# Mutating a minibinder against a core-binding domain protein

The target is a core-binding (CB) domain-containing protein from Gammaproteobacteria.

Target sequence: MKTRSPYLNYIADYMLTRQYSLRTINAYLGWIAKFIHFHNKRHPSSMGDAEVKAFLDHIVLKRNMSPRTQSAALNALAFYINILSKMSFL

Starting minibinder, 72 residues: MSLFERLFRRAKGMSKEEIYRLIERQIATASPRERRLFRQIRRLLDRAKSGRAFRNAARIALFLVRHRERQQ

Backbone model:
Amino acid sequence: MKTRSPYLNYIADYMLTRQYSLRTINAYLGWIAKFIHFHNKRHPSSMGDAEVKAFLDHIVLKRNMSPRTQSAALNALAFYINILSKMSFL
Amino acid sequence: MSLFERLFRRAKGMSKEEIYRLIERQIATASPRERRLFRQIRRLLDRAKSGRAFRNAARIALFLVRHRERQQ
Repeated sequence: MKTRSPYLNYIADYMLTRQYSLRTINAYLGWIAKFIHFHNKRHPSSMGDAEVKAFLDHIVLKRNMSPRTQSAALNALAFYINILSKMSFL
Repeated sequence: MSLFERLFRRAKGMSKEEIYRLIERQIATASPRERRLFRQIRRLLDRAKSGRAFRNAARIALFLVRHRERQQ
């Protein structure tokens, strides 16, 4: 699976290696892209736990989302938090 | 070790009961706003259909706990 973002492509390849379905990969990449756009398209390497917390607040507390959409976003963000622990080499 | 690496390892070492107990403690002491976050994460844990889904939701819970601790 290819996007115009090298960062998202890396995540997609990681998910393929871990046997995630294409449907799940597309959904999670969509939410990670929304996270990046929420923070004015900052490079992901410049974002840490404060940015993750702000997006969590946005999903749960400030933005009016359906429960189903909220759950999808939270599942994708949970995955992203996990993958950050494996991708951080600094 | 990064914060995220510590959270990943910590979640792998905790029982489901320990994670739920941690969440209940946070709900008991949190502001109304943080309480809503922990309640939504508890729902996510309840609906997890795999060990992977459960562990991922637990990581959000631990992330929130660590974040609260650093604000104290």

All structures here are computed rather than measured, as is every verdict on whether a mutation strengthens, weakens or maintains binding.

Round 1. The starting design, the first parent sequence, receives Q40L, I41K and F63H. Binder Q40 rests on target V60, I41 grazes target L74, and F63 lies across target D49, V52, K53 and L56. The combination is predicted to be severely harmful and is dropped. No reliable bound arrangement emerges. Putting lysine and histidine against largely nonpolar surface may be the cause, though the three mutations cannot be separated.

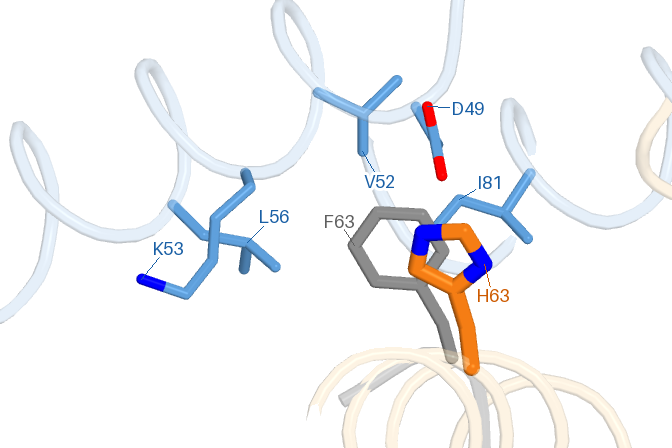
F63H overlaid on the parent pose near target D49, V52, K53, L56 and I81, with the old side chain gray, the new one orange and target residues blue. Only one of the repeated predictions is pictured each time, with dashes for its possible hydrogen bonds; the description keeps to bonds found in a majority of the models.

Round 2. E34R reverses the charge of a binder glutamate that forms a salt bridge with target K53. It is predicted to be very harmful, so E34 stays. The binder can no longer be placed with confidence, plausibly because attraction to the lysine becomes repulsion.

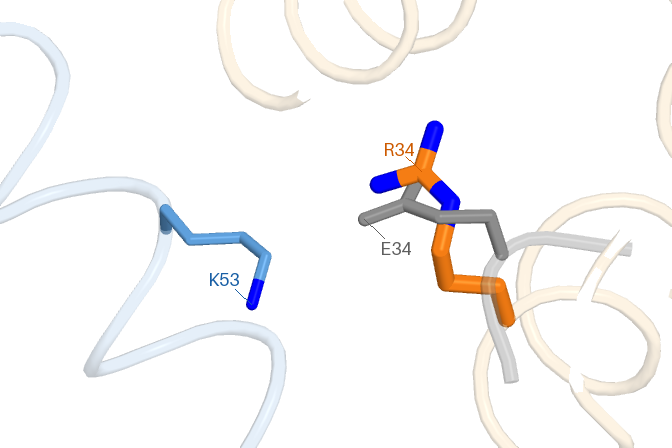
E34R beside target K53.

Round 3. Binder R59, which hydrogen-bonds to target N82 and leans against it, undergoes R59K. The swap is predicted to be harmless, but offers no gain and is not adopted. K59 makes no lasting target contact, suggesting that this hydrogen bond contributes little.

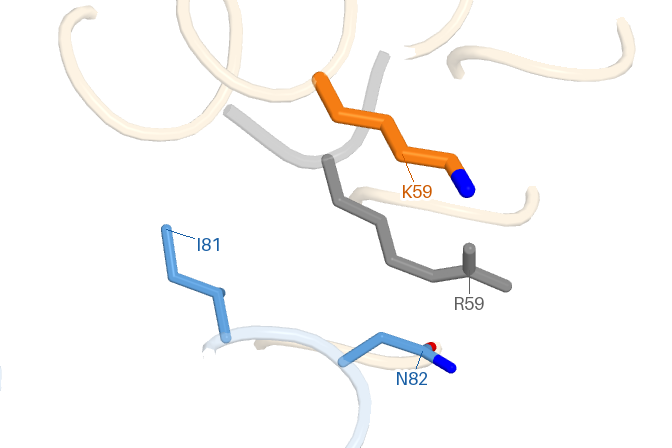
R59K with target I81 and N82.

Round 4. N56F and I60N alter binder helix 4, where N56 touches target A78 and I60 sits against target L56, L74 and A78. Predicted to be strongly harmful, the pair is discarded. There is no trustworthy pose to inspect. Burying a polar amide in a hydrophobic patch is a likely cost, and the bulk of F56 could add to it.

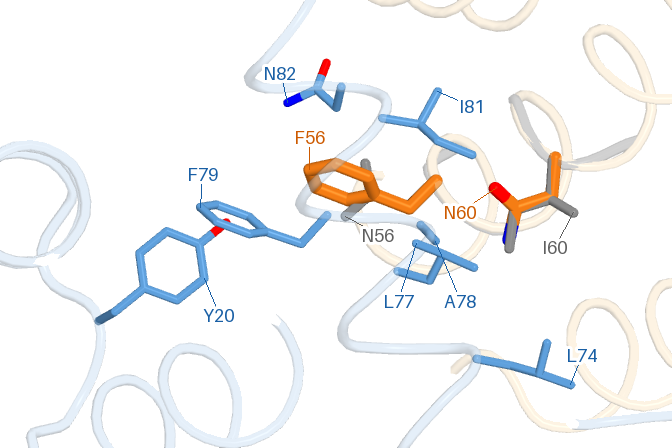
I60N and N56F overlaid on the parent pose, with target residues including L74, L77, A78 and I81.

Round 5. R52S shortens a binder arginine that lies against target Y20 and hydrogen-bonds to it. This is predicted to be harmless, and the parent sequence stands. S52 has no steady partner, and binder F4 loses its contact with target D49. Both interactions appear dispensable.

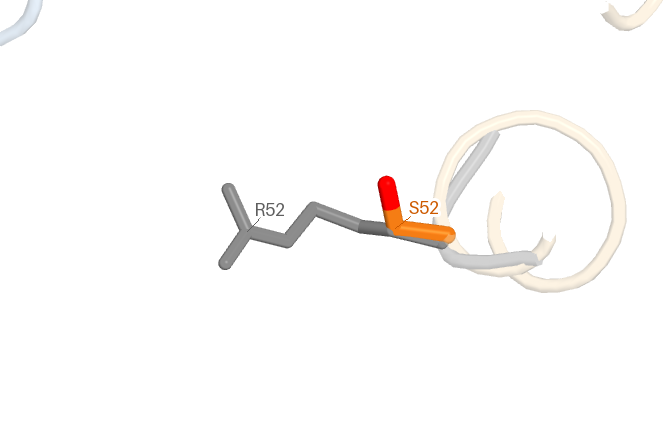
R52S, with the earlier binder overlaid on the new pose and no target residue near enough to draw.

Round 6. L64W enlarges a binder leucine seated against target K53 and L56. The mutation is predicted to be highly harmful and is rejected. No convincing complex forms in the model, probably because the indole ring needs more room than this site offers.

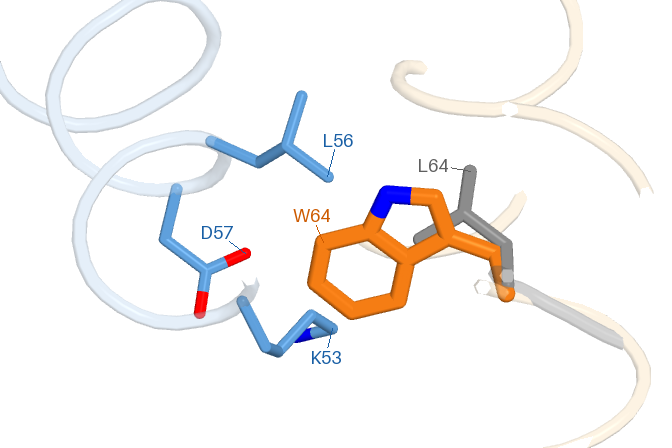
L64W overlaid on the parent pose beside target K53, L56 and D57.

Round 7. K49R changes a binder loop residue that has no regular contact with the target. It is predicted to be helpful and enters the parent sequence. R49 has no steady partner either, but binder Q40 now meets target Q70 and hydrogen-bonds to it. A small shift in how the binder sits is possible; contacts at the mutated position do not explain the gain.

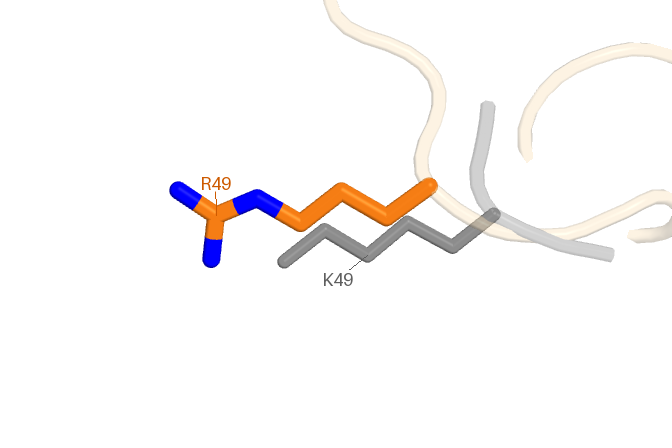
K49R, with no target residue close enough to show.

Round 8. F8Y and F38Y each add a hydroxyl to a binder ring. F8 touches target N82, while F38 has no consistent target contact. Together they are predicted to be harmful, and neither is kept. Y8 only brushes N82. Binder R33 loses a salt bridge with target D57, and binder Q40 and L64 lose packing against target Q70 and L56, respectively. The hydroxyls may disturb the arrangement of the binder's helices.

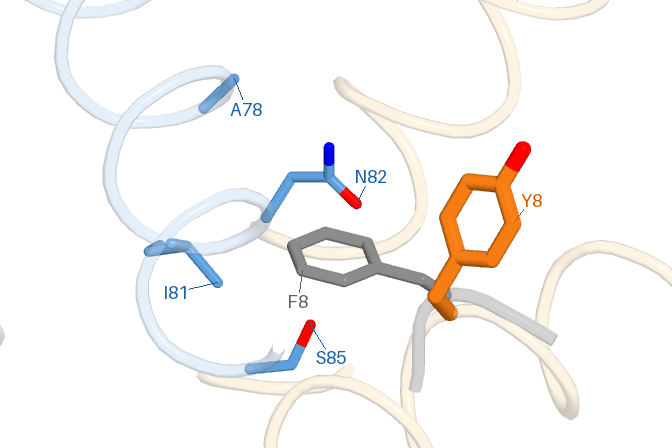
F8Y near target A78, I81, N82 and S85.

Round 9. N56W and H67Y place large aromatics where binder N56 meets target A78 and binder H67 meets target K53. The pair is predicted to be very harmful and is set aside. W56 spreads over target A78, F79 and N82, and Y67 over target D49, A50 and K53. However, the salt bridge from binder R70 to target D49 disappears, as does packing by binder E5 and Q40 on target S85 and Q70. The rings may gain their contacts at the expense of the overall fit.

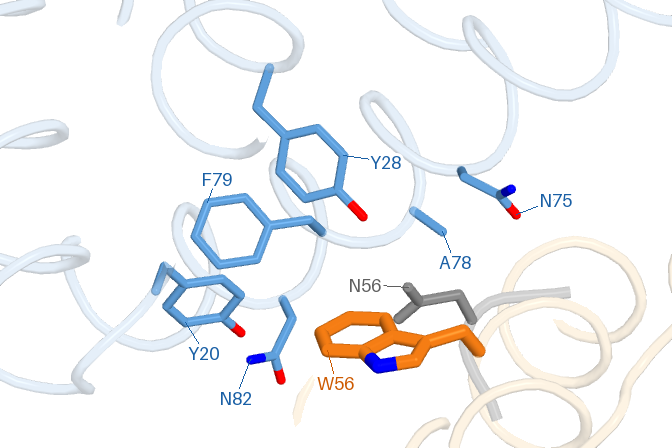
N56W among target Y20, Y28, N75, A78, F79 and N82.

Round 10. F8W, L44V and F63L come together. Binder F8 contacts target N82, L44 contacts target S71 and L74, and F63 covers target D49, V52, K53, L56 and I81. The set is predicted to be harmful, leaving the parent sequence unchanged. V44 keeps the same partners and W8 skims target N82 and S85, while L63 retains only D49 and V52. Losing the phenyl ring's broad coverage is a plausible cause, though it is not isolated.

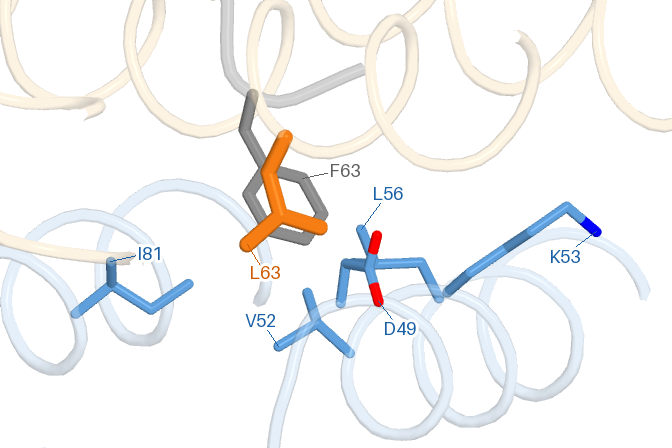
F63L against target D49, V52, K53, L56 and I81.

Round 11. The mutations are F4V, R52L and H67V. Binder F4 touches target D49, I81, L84 and S85, R52 touches target Y20, and H67 touches target K53. This trio is predicted to be harmful and goes no further. V4 reaches only target N82 and S85, L52 has no stable partner, and V67 still meets K53. Since round 5 tolerates losing the Y20 contact, reduced hydrophobic packing at binder position 4 is a likelier explanation.

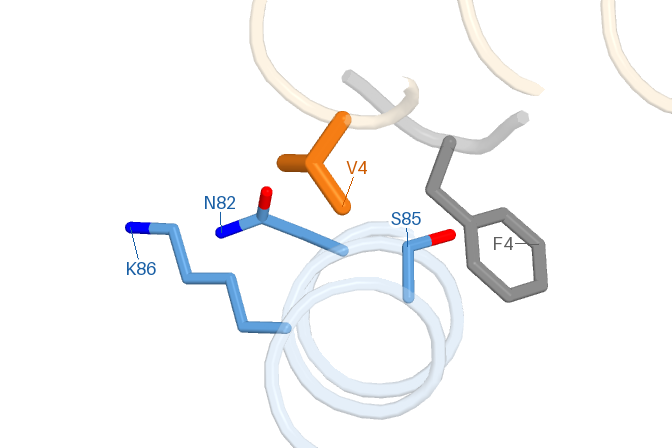
F4V near target N82, S85 and K86, with the earlier binder overlaid on the new pose.

Round 12. A53S adds a hydroxyl to a binder alanine with no persistent target contact. Predicted to be harmless, it is not taken into the parent sequence. S53 also finds no steady partner, and binder Q40 loses its packing against target Q70. The small side chain seems easy to accommodate.

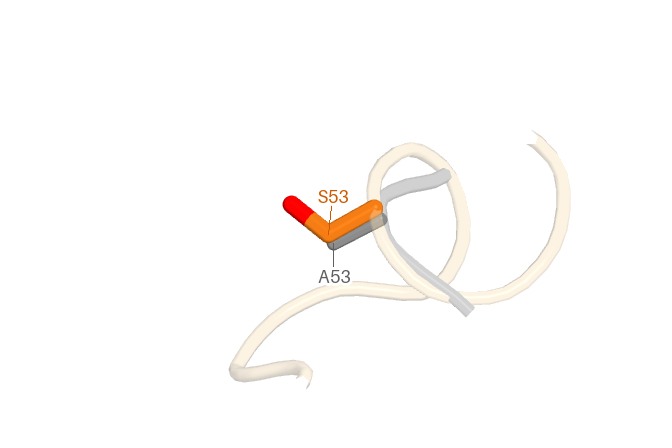
A53S, with no target residue within drawing distance.

Round 13. R36A and L37W change neighbours in binder helix 3, where R36 leans on target L61 and L37 on target D57 and V60. The result is predicted to be severely harmful, and both are discarded. The model gives no dependable placement. Tryptophan may crowd the target helix while alanine removes support at L61, and either could be responsible.

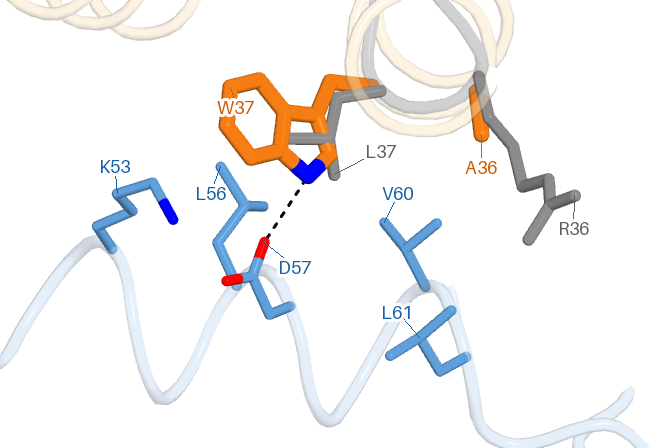
L37W and R36A with target K53, L56, D57, V60 and L61.

Round 14. A57T enlarges a binder helix 4 residue that makes no sustained target contact. The mutation is predicted to be helpful and joins K49R in the parent sequence. T57 lightly touches target L74, binder I41 gains target V60, and binder L44 moves from target S71 to P67 and Q70. Contacts with target N82 and S85 are lost. The branched side chain may nudge the binder into a better fit along its helix 3.

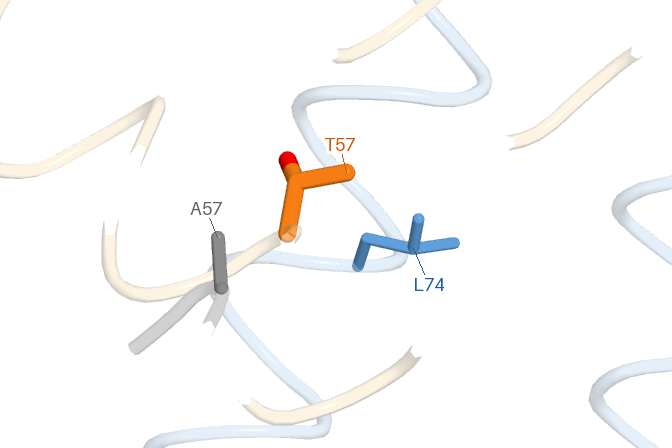
A57T next to target L74.

Round 15. L37I is paired with A53S. Binder L37 now rests on target V60 and L61, and binder A53 just reaches target N75. This pairing is predicted to be helpful, so both are carried forward. I37 contacts target D57 as well as V60 and L61, while S53 grazes target S71 and N75. Isoleucine's shape may suit this ridge better. A53S alone is neutral in round 12, which points toward L37I, although that comparison uses a different parent sequence.

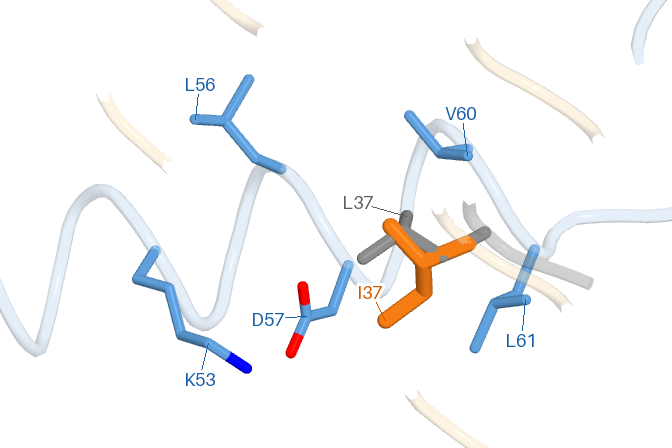
L37I alongside target K53, L56, D57, V60 and L61.

Round 16. I41Y, R59M and I60F are introduced. Binder I41 only brushes target V60 and L74, R59 now lacks a steady partner, and I60 sits on target L56, L74, L77 and A78. As a group they are predicted to be helpful, and all enter the parent sequence. F60 keeps those partners and adds target I81, Y41 settles on target V60, and M59 grazes target A78. Binder S53 gains a hydrogen bond to target N75, while binder E34 loses its salt bridge to target K53. Fuller hydrophobic packing probably outweighs that loss, but no single mutation can be credited.

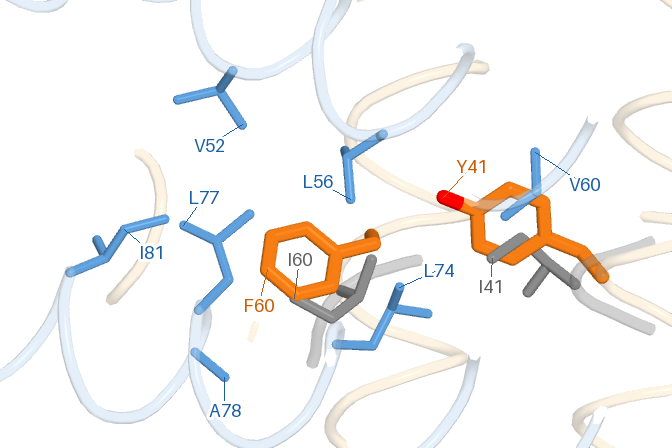
I60F and I41Y with target V52, L56, V60, L74, L77, A78 and I81.

Round 17. F4W, R43Y and R52K replace binder residues that touch, respectively, target V52 and I81, target P67, and nothing consistently. The combination is predicted to be harmless and is not retained. W4 and Y43 keep the same partners, K52 stays free, and binder R66 gains a salt bridge with target D49. These sites seem to accept other large side chains.

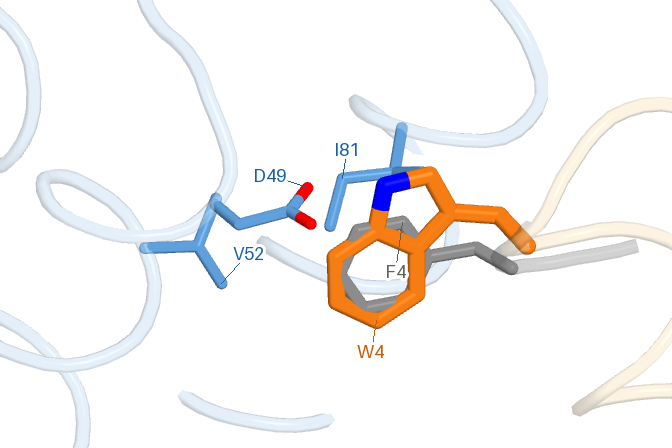
F4W near target D49, V52 and I81.

Round 18. L44I shifts the branch point of a binder side chain lying against target P67 and Q70. It is predicted to be harmless, and the parent sequence keeps leucine. I44 holds both contacts and adds target S71, suggesting that either isomer fills the space adequately.

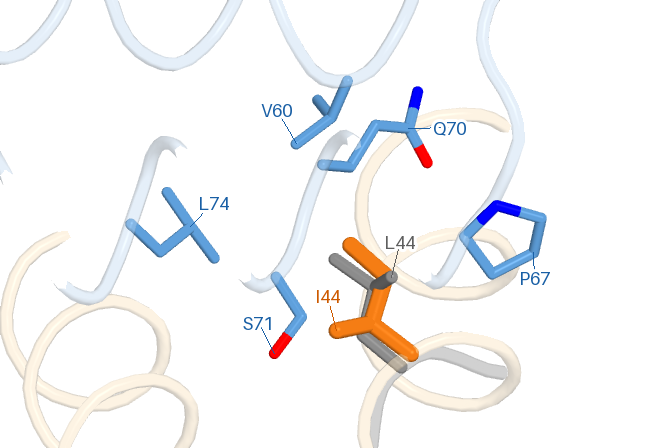
L44I among target V60, P67, Q70, S71 and L74.

The best design comes from round 16 and carries L37I, I41Y, K49R, A53S, A57T, R59M and I60F. It is predicted to bind far better than the starting design, with a confidently modelled interface.

Final sequence: MSLFERLFRRAKGMSKEEIYRLIERQIATASPRERRIFRQYRRLLDRARSGRSFRNTAMFALFLVRHRERQQ

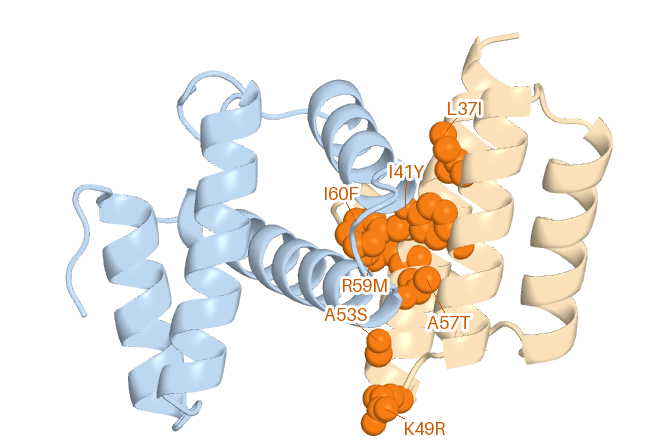
The whole final complex, with the target pale blue, the binder pale orange and side chains that differ from the start as orange spheres.

The predictions favor a binder that covers the target's hydrophobic helical face with closely fitted side chains. On binder helix 4, that means phenylalanine at 60, over target L56, L74, L77, A78 and I81, and at 63, over target D49, V52, K53 and L56. Leucine suits binder position 64, and threonine at 57 reaches target L74. A large aromatic at binder position 4 extends the cover over target V52 and I81.

On binder helix 3, the favored design sets I37 and Y41 against target V60, with leucine or isoleucine at 44 against target P67 and Q70. Polar contacts border this packing: binder R33 pairs with target D57, binder Q40 with target Q70, and binder S53 and N56 with target N75. Hydrogen bonds from binder positions 52 and 59 appear optional.

The clearest things to avoid are tryptophan at binder position 64 and arginine at 34, where repulsion from target K53 seems to matter more than keeping the salt bridge. Combined mutations also argue, less directly, against polar residues at binder positions 60 and 63, smaller ones at 4 and 63, and bulky aromatics at 37 and 56. The predictions favor added bulk only where there appears to be room for it.